Reshaping a minibinder for a putative gamma-glutamylcyclotransferase

The binder covers a surface of a putative gamma-glutamylcyclotransferase from leotiomyceta where a stretch rich in proline and threonine runs from a loop into a helix, with both ends of the target chain nearby.

Target sequence: MSHTAFFYGTLMAPPVLHRVIWGSPTPPTPTHASLLHIRPAILHAHQRRKVKGADYPGVVPVSCSEASVRGTLVQGLTDGDLWRLDVFEGKEYVRSKVRVRVLRPSQKIQGEGRKEGEGMGDVTQKEEDNVEGEEVEAETYIWVAGEHRLEGDEWDFTEFVREKMGRWVGGVELEDVDNAVAAAQGDPTGGRGANGDITRQLNQESRASREILESAV

Starting binder, 65 residues: SFNGNPAERARYRATFRRAAEVLLEELDDPEDRAQLRDIRRRLDDEDVDLEEIDAELAAHFELLQ

In silico complex, binder last:
């Protein structure tokens, strides 16, 4: 089954996304690269805010329809990809369905030599440089770990890419995913803490659920 | 490039099966469609040649450009 997700934080960076869903910052094969379709998109009636003491943001719904979050819409995700994403996002977020609008460059921007779907999506452009297109249902990760942990300030994706992404691709922020995958591969009966819980859940769940987990690892 | 690890091979087979399904939704040529159905069948074999499948899928994605 194919899934569609909207990312508004560190996963907007393709090396981070690839590292989470495939274990490699680059596509492992040309088919992997061709399967994902990444487009810029906008989510209305939501606000993105920095998480206190962290490199990543959270998004919460707000009543103001004028508030919006610019991010990436990713199509072609597998059930295993979603499992890895859920592990990566952890308990601070819940995966929820939302409706987003695809963004197209205005005529003024299209002449700058970039094709649709390049790299990080087009999240660095100013809002007036894009026009809203089709509406797409997607899954996104809504912050649920308390608004007291969020700052009032918007999160800066360009700063993240420039100053912090290298540590994320190779660093500790992905250990939970790596540990969960290793545990599922090496200890099907359980073992250590949270990682053992995934393996026990696999053994206890329906056939369809087990197939999803096995495809993820 | 391809890992002999059974779990990683299973993950690649799942991804390649999804790719074949995407291509079947987009391509109309009976010959192309027959080749994609054959790819899905071959992916049921745990020992399938994943490099061969990848090359065939990539070639079919070029038809969509």
């Amino acid at each position: 089954m194919s899934h569609t997700a909207f990312f508004y934080g560190t996963l907007m960076a393709p090396p981070v996304l690839h590292r989470v869903i495939w274990g490699s910052p680059t596509p492992p094969t040309p088919t992997h690269a061709s399967l994902l379709h990444i487009r810029p998109a906008i989510l209305h009636a939501h606000q993105r805010r920095k998480v206190k003491g962290a490199d990543y943001p959270g998004v919460v719904p707000v009543s103001c329809s004028e508030a919006s979050v610019r991010g990436t819409l990713v199509q072609g995700l597998t059930d295993g990809d979603l499992w890895r994403l859920d592990v990566f996002e952890g308990k601070e977020y819940v995966r929820s369905k939302v409706r987003v609008r695809v963004l197209r460059p205005s005529q003024k921007i299209q002449g700058e030599g970039r094709k649709e779907g390049e790299g990080m999506g087009d999240v660095t452009q100013k809002e007036e440089d894009n026009v809203e297109g089709e509406e797409v249902e997607a899954e996104t990760y809504i912050w649920v770990a308390g608004e007291h942990r969020l700052e009032g300030d918007e999160w800066d994706f360009t700063e993240f890419v420039r100053e912090k992404m290298g540590r994320w691709v190779g660093g500790v922020e992905l250990e939970d995913v790596d540990n969960a995958v290793a545990a599922a591969q090496g200890d099907p009966t359980g073992g250590r803490g949270a990682n053992g819980d995934i393996t026990r859940q696999l053994n206890q769940e329906s056939r369809a659920s087990r197939e999803i987990l096995e495809s993820a690892v | 490039s391809f890992n002999g690890n059974p779990a990683e091979r299973a993950r690649y087979r799942a991804t390649f099966r999804r790719a074949a399904e995407v291509l079947l939704e987009e391509l109309d040529d009976p010959e192309d469609r027959a080749q994609l159905r054959d790819i899905r069948r071959r992916l049921d074999d745990e020992d399938v040649d994943l490099e061969e499948i990848d090359a065939e899928l990539a070639a079919h994605f070029e038809l969509l450009q």

Structures and outcomes alike are computed: a prediction, not an experiment, settles each answer. Each variant mutates the incumbent, the best binder so far, and is compared with it. Residues belong to the binder unless marked as the target's.

Q: What is R11→K/Y12→Q predicted to do to binding?

A: Predicted binding becomes far weaker, and the starting design stays. In helix 1, R11 hydrogen-bonds to the backbone of target W22, and Y12 rests against target P28 and H32. Losing the guanidinium group, the aromatic ring or both may be responsible, but the variant cannot be placed reliably.

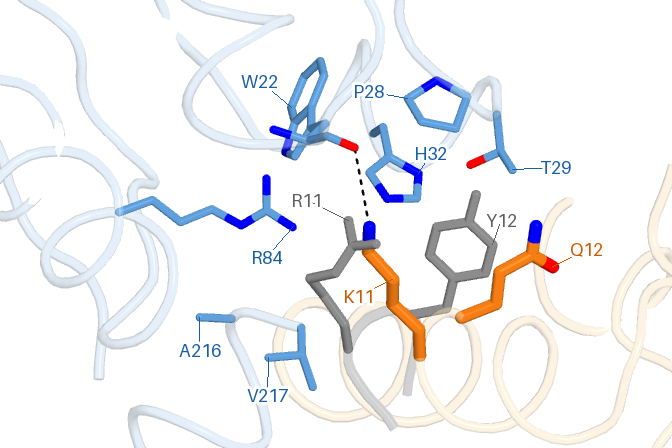
R11→K/Y12→Q near target W22, P28 and H32, with old side chains gray, new ones orange and target residues blue. Each close-up shows one of several predicted models, with close polar atoms joined by dashes; the description keeps to bonds found in a majority of the models.

Q: Would R11→K/R18→D lose grip on the target?

A: No, its modelled grip is about the same, and it is not adopted. K11 loses the bond to target W22 and remains near the like charge of target R84. Further along helix 1, R18 hydrogen-bonds to target S2 and touches target L35, whereas D18 bonds to the backbone of target M1 and touches target T78. Losses and gains may offset each other.

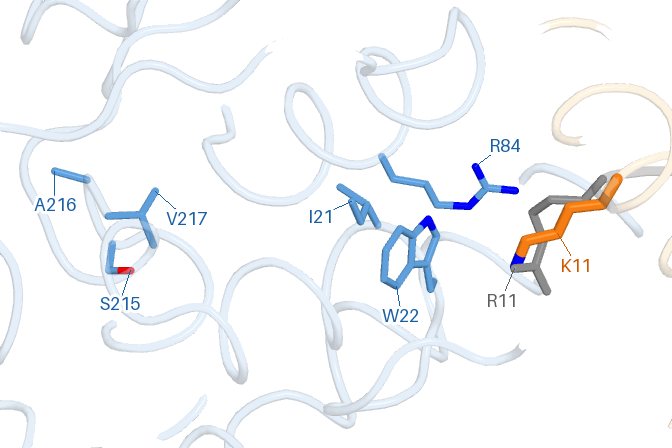
R11→K near target W22 and R84.

Q: Does F16→Q/R18→N gain or lose affinity?

A: It loses much of its predicted affinity and is dropped. F16, in helix 1, lies against target T29 and T31. Polar glutamine may replace that ring poorly, though the shortening at position 18 could also contribute.

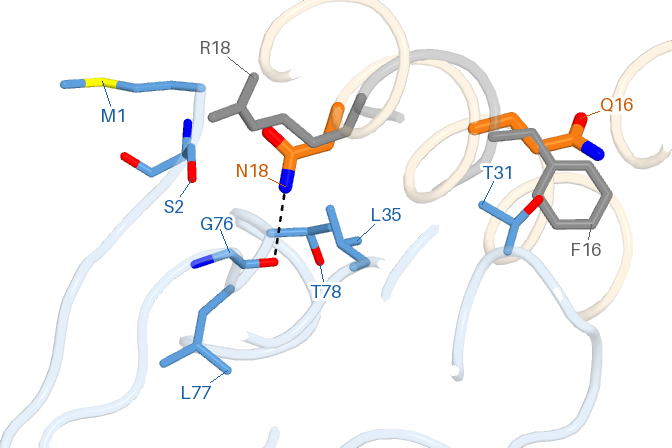
F16→Q/R18→N near target S2, T31 and L35.

Q: Which tag fits T15→L: better, worse or tie?

A: Worse, by a wide predicted margin, so T15 stays. This helix 1 threonine sits against target H32, and the larger leucine plausibly lacks room there.

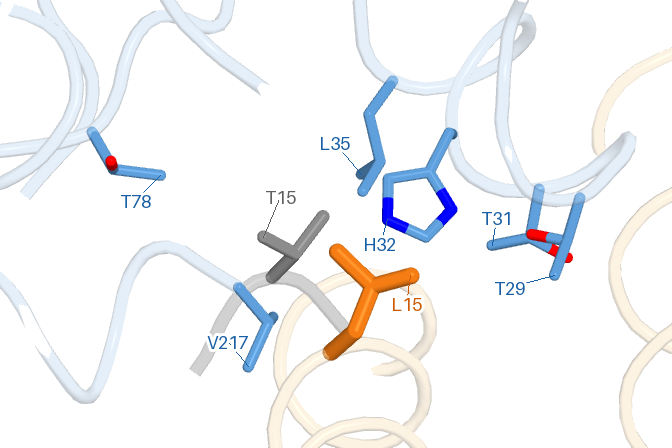
T15→L near target T31, H32 and L35.

Q: Is F2→I an improvement over the incumbent?

A: Yes, a predicted improvement, and I2 is carried forward. This loop position touches target T29 before and after, while R18 gains contact with target T78. A smaller aliphatic side chain may let the binder settle differently, though the local contact does not explain the gain.

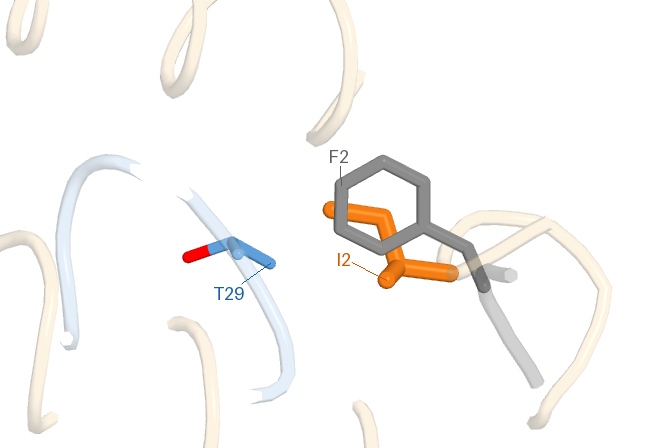
F2→I beside target T29.

Q: What consequence does I2→H/D54→F have for binding?

A: Computed binding becomes much weaker, and neither mutation is kept. D54, in helix 3, hydrogen-bonds to target T29 and T31, including the latter's backbone. A phenyl ring cannot make those side-chain bonds, a likely cost, although histidine also changes what faces target T29.

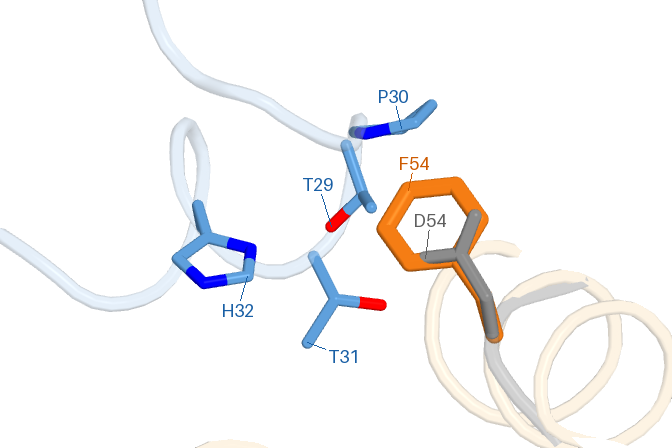
D54→F laid onto the earlier pose, near target T29 and T31.

Q: Would F16→L loosen the binder's grip?

A: Yes, the predicted grip loosens greatly, so F16 remains. Leucine is still hydrophobic, yet no dependable bound arrangement emerges. This suggests that the ring's size and flat shape matter against target T29 and T31.

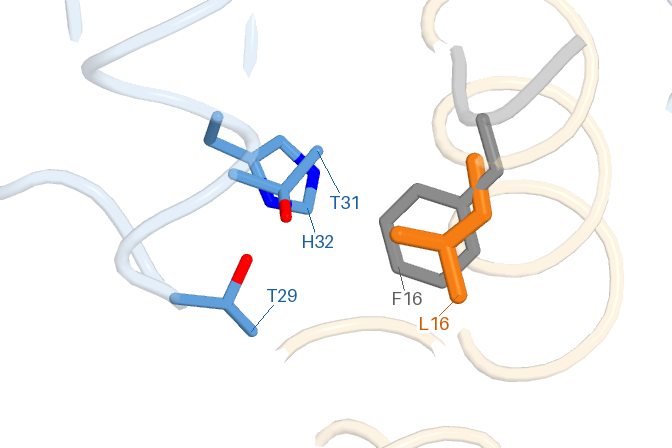
F16→L near target T29, T31 and H32.

Q: Does affinity rise or fall with A10→V/R18→M?

A: Predicted affinity rises, and this variant becomes the incumbent. In helix 1, A10 only grazes target E214, while V10 makes fuller contact. M18 gives up the hydrogen bond to target S2 but still lies against target S2, L35 and T78. An uncharged chain may suit that partly nonpolar patch, but either mutation could supply the gain.

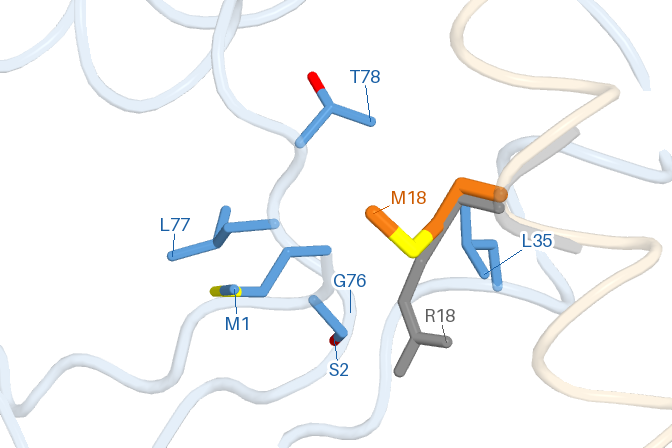
R18→M near target S2, L35 and T78.

Q: Is R11→M/D54→Y better, worse or a tie?

A: Far worse in the prediction, and it is discarded. R11 by now also touches target S215 and A216. Methionine cannot reproduce its bond to target W22, and bulky tyrosine probably disrupts the aspartate's bonds to target T29 and T31.

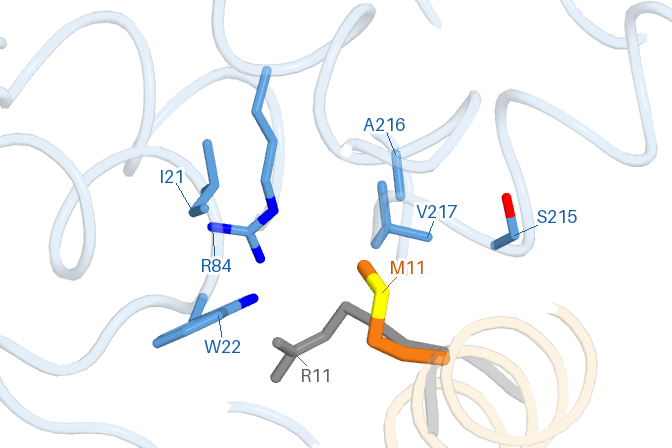
R11→M laid onto the earlier pose, near target W22, S215 and A216.

Q: Does F16→L/D54→F improve on the incumbent?

A: No, it is a large predicted step backward and is not kept. Both original residues meet target T29 and T31. Since F16→L is very costly alone, this pair says little about position 54 itself.

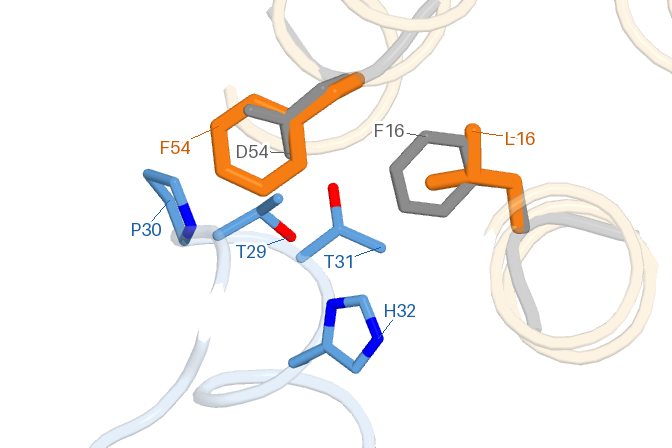
F16→L/D54→F laid onto the earlier pose, near target T29 and T31.

Q: How does V22→A/L57→K affect binding?

A: Modelled binding becomes far weaker, and the incumbent stands. V22 in helix 1 touches target L35, and L57 in helix 3 touches target T31. Shrinking one and charging the other probably erodes nonpolar packing, in unknown shares.

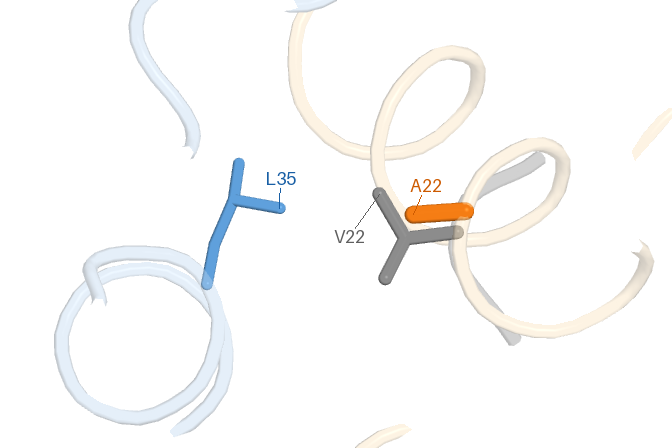
V22→A laid onto the earlier pose, beside target L35.

Q: If R11→A/M18→I were made, would it lose grip?

A: Yes, its grip is expected to loosen, so it is set aside. A11 holds no lasting contact, giving up target W22, S215 and A216. I18 keeps methionine's partners and adds target M1. The lost arginine contacts seem the likelier cause, though isoleucine's branching could matter too.

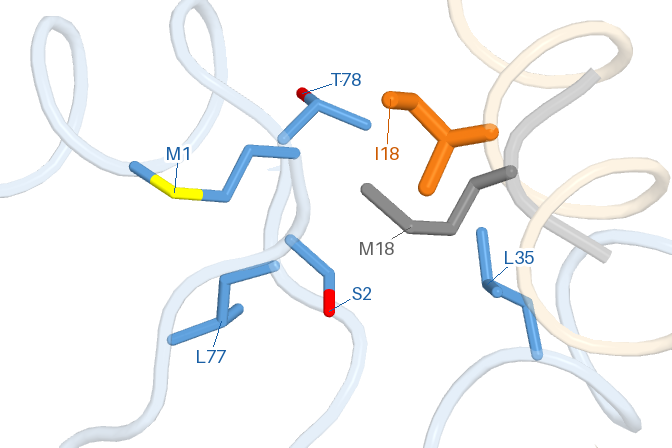
M18→I near target M1, S2, L35 and T78.

Q: Does R11→E/A19→Y gain or lose affinity?

A: It loses predicted affinity heavily and is dropped. Glutamate might attract target R84, but cannot donate arginine's hydrogen bond to target W22. A19, in helix 1, just brushes target T31 and L35, where tyrosine may be too large.

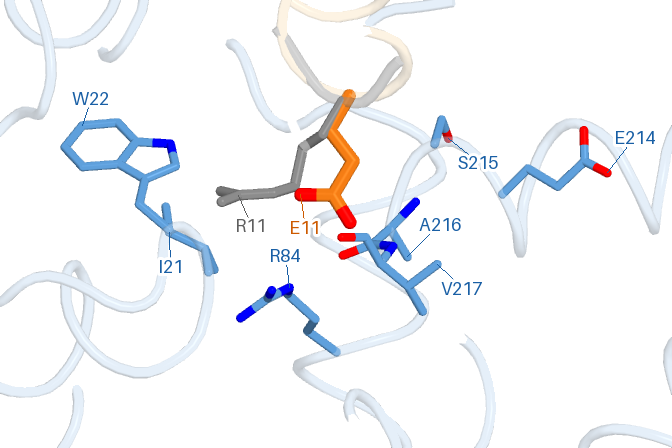
R11→E laid onto the earlier pose, near target W22 and R84.

Q: Better, worse or tie: which describes A14→I/L57→A?

A: Much worse, as computed, leaving the incumbent unchanged. A14, in helix 1, lightly meets target S215. Isoleucine could crowd that spot, while alanine at 57 probably falls short of target T31. The two effects cannot be separated.

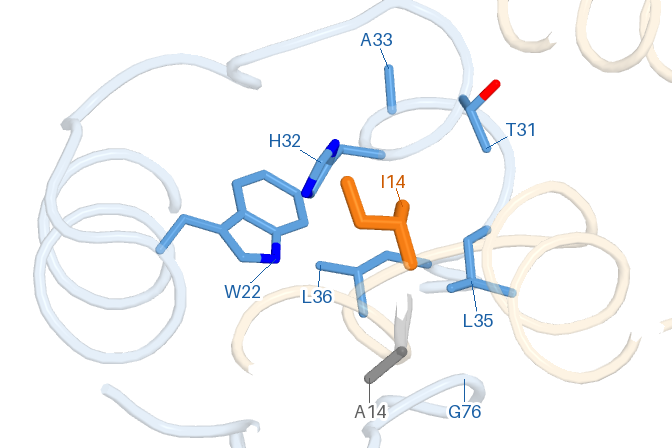
A14→I laid onto the earlier pose, with target W22, H32 and L35.

Q: Is V10→T/A58→V an improvement?

A: No, it is predicted to be on par, and is not adopted. T10 retains little contact with target E214, while V58 in helix 3 reaches target P30 more fully than alanine does. A14 gains contact with target S215, but D54 loses its bond and packing with target T29. These shifts may cancel.

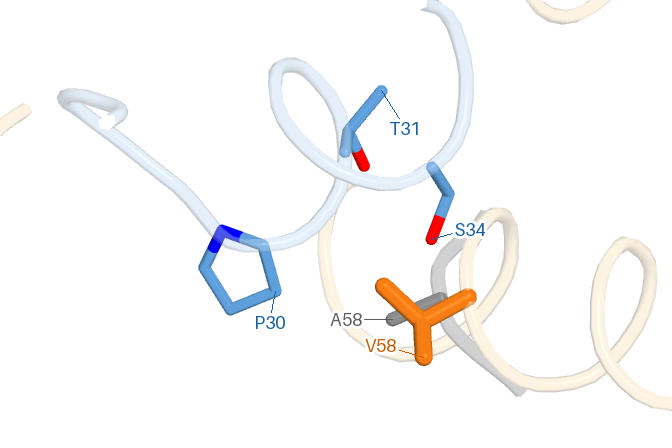
A58→V near target P30, T31 and S34.

Q: What does I2→L do to binding?

A: Predicted binding is essentially unchanged, and I2 stays. Both isomers touch target T29, so the branch point seems unimportant in this loop.

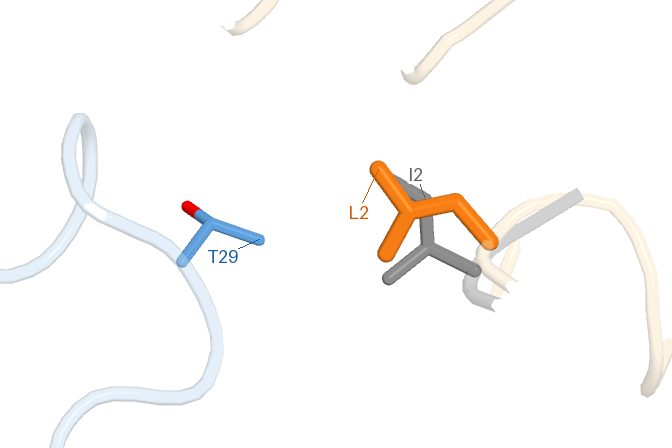
I2→L beside target T29.

Q: Would V10→S/M18→L lose grip on the target?

A: No, its predicted grip tightens, and both mutations are kept. S10 maintains contact with target E214. L18 retains target S2, L35 and T78 and adds target G76, while A14 settles against target S215. Leucine may fill its patch better, but its effect is not isolated from serine's.

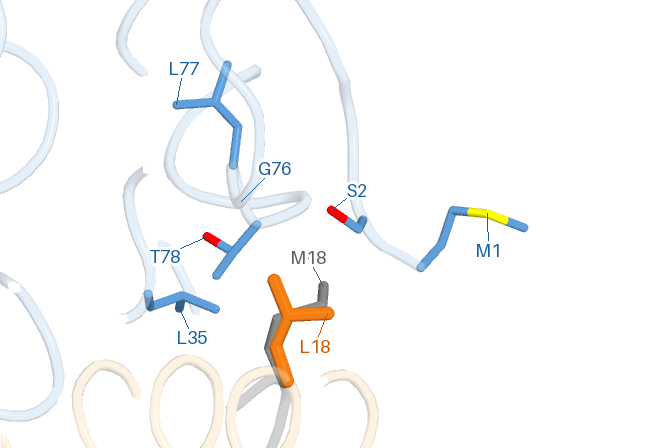
M18→L near target S2, L35, G76 and T78.

The best design overall carries F2→I/A10→S/R18→L. It is predicted to bind far better than the start, with a confidently modelled interface.

Final binder: SINGNPAERSRYRATFRLAAEVLLEELDDPEDRAQLRDIRRRLDDEDVDLEEIDAELAAHFELLQ

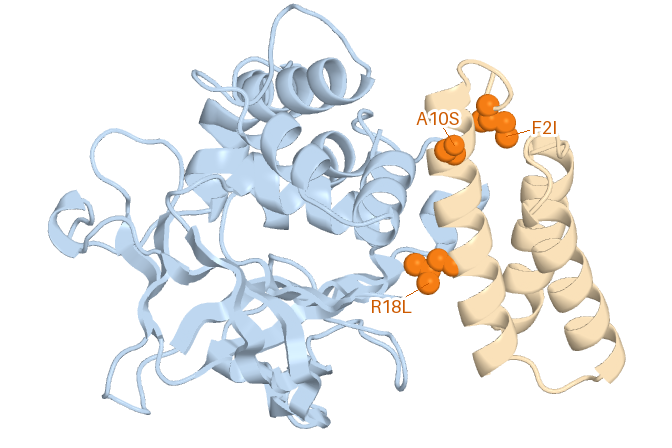
The final complex, with the target pale blue, the binder pale orange and side chains that differ from the start as orange spheres.

The predictions favor a binder that closely surrounds target P28 through L35. The clearest preferences, from single mutations, are an aromatic ring at 16, compact threonine at 15, and isoleucine or leucine over phenylalanine at 2. Paired mutations suggest, less firmly, keeping aromatic Y12, nonpolar V22 and L57, small A14 and A19, and D54 for its hydrogen bonds to target T29 and T31.

Position 11 seems to suit a long, positive side chain despite nearby target R84. Position 18 fares best with leucine against target L35, G76 and T78, accompanied by serine at 10, although a variant with aspartate at 18 ties one with arginine. The changes to avoid, on these predictions, are added bulk at 15, loss of the ring at 16 and, probably, an aromatic residue in place of D54.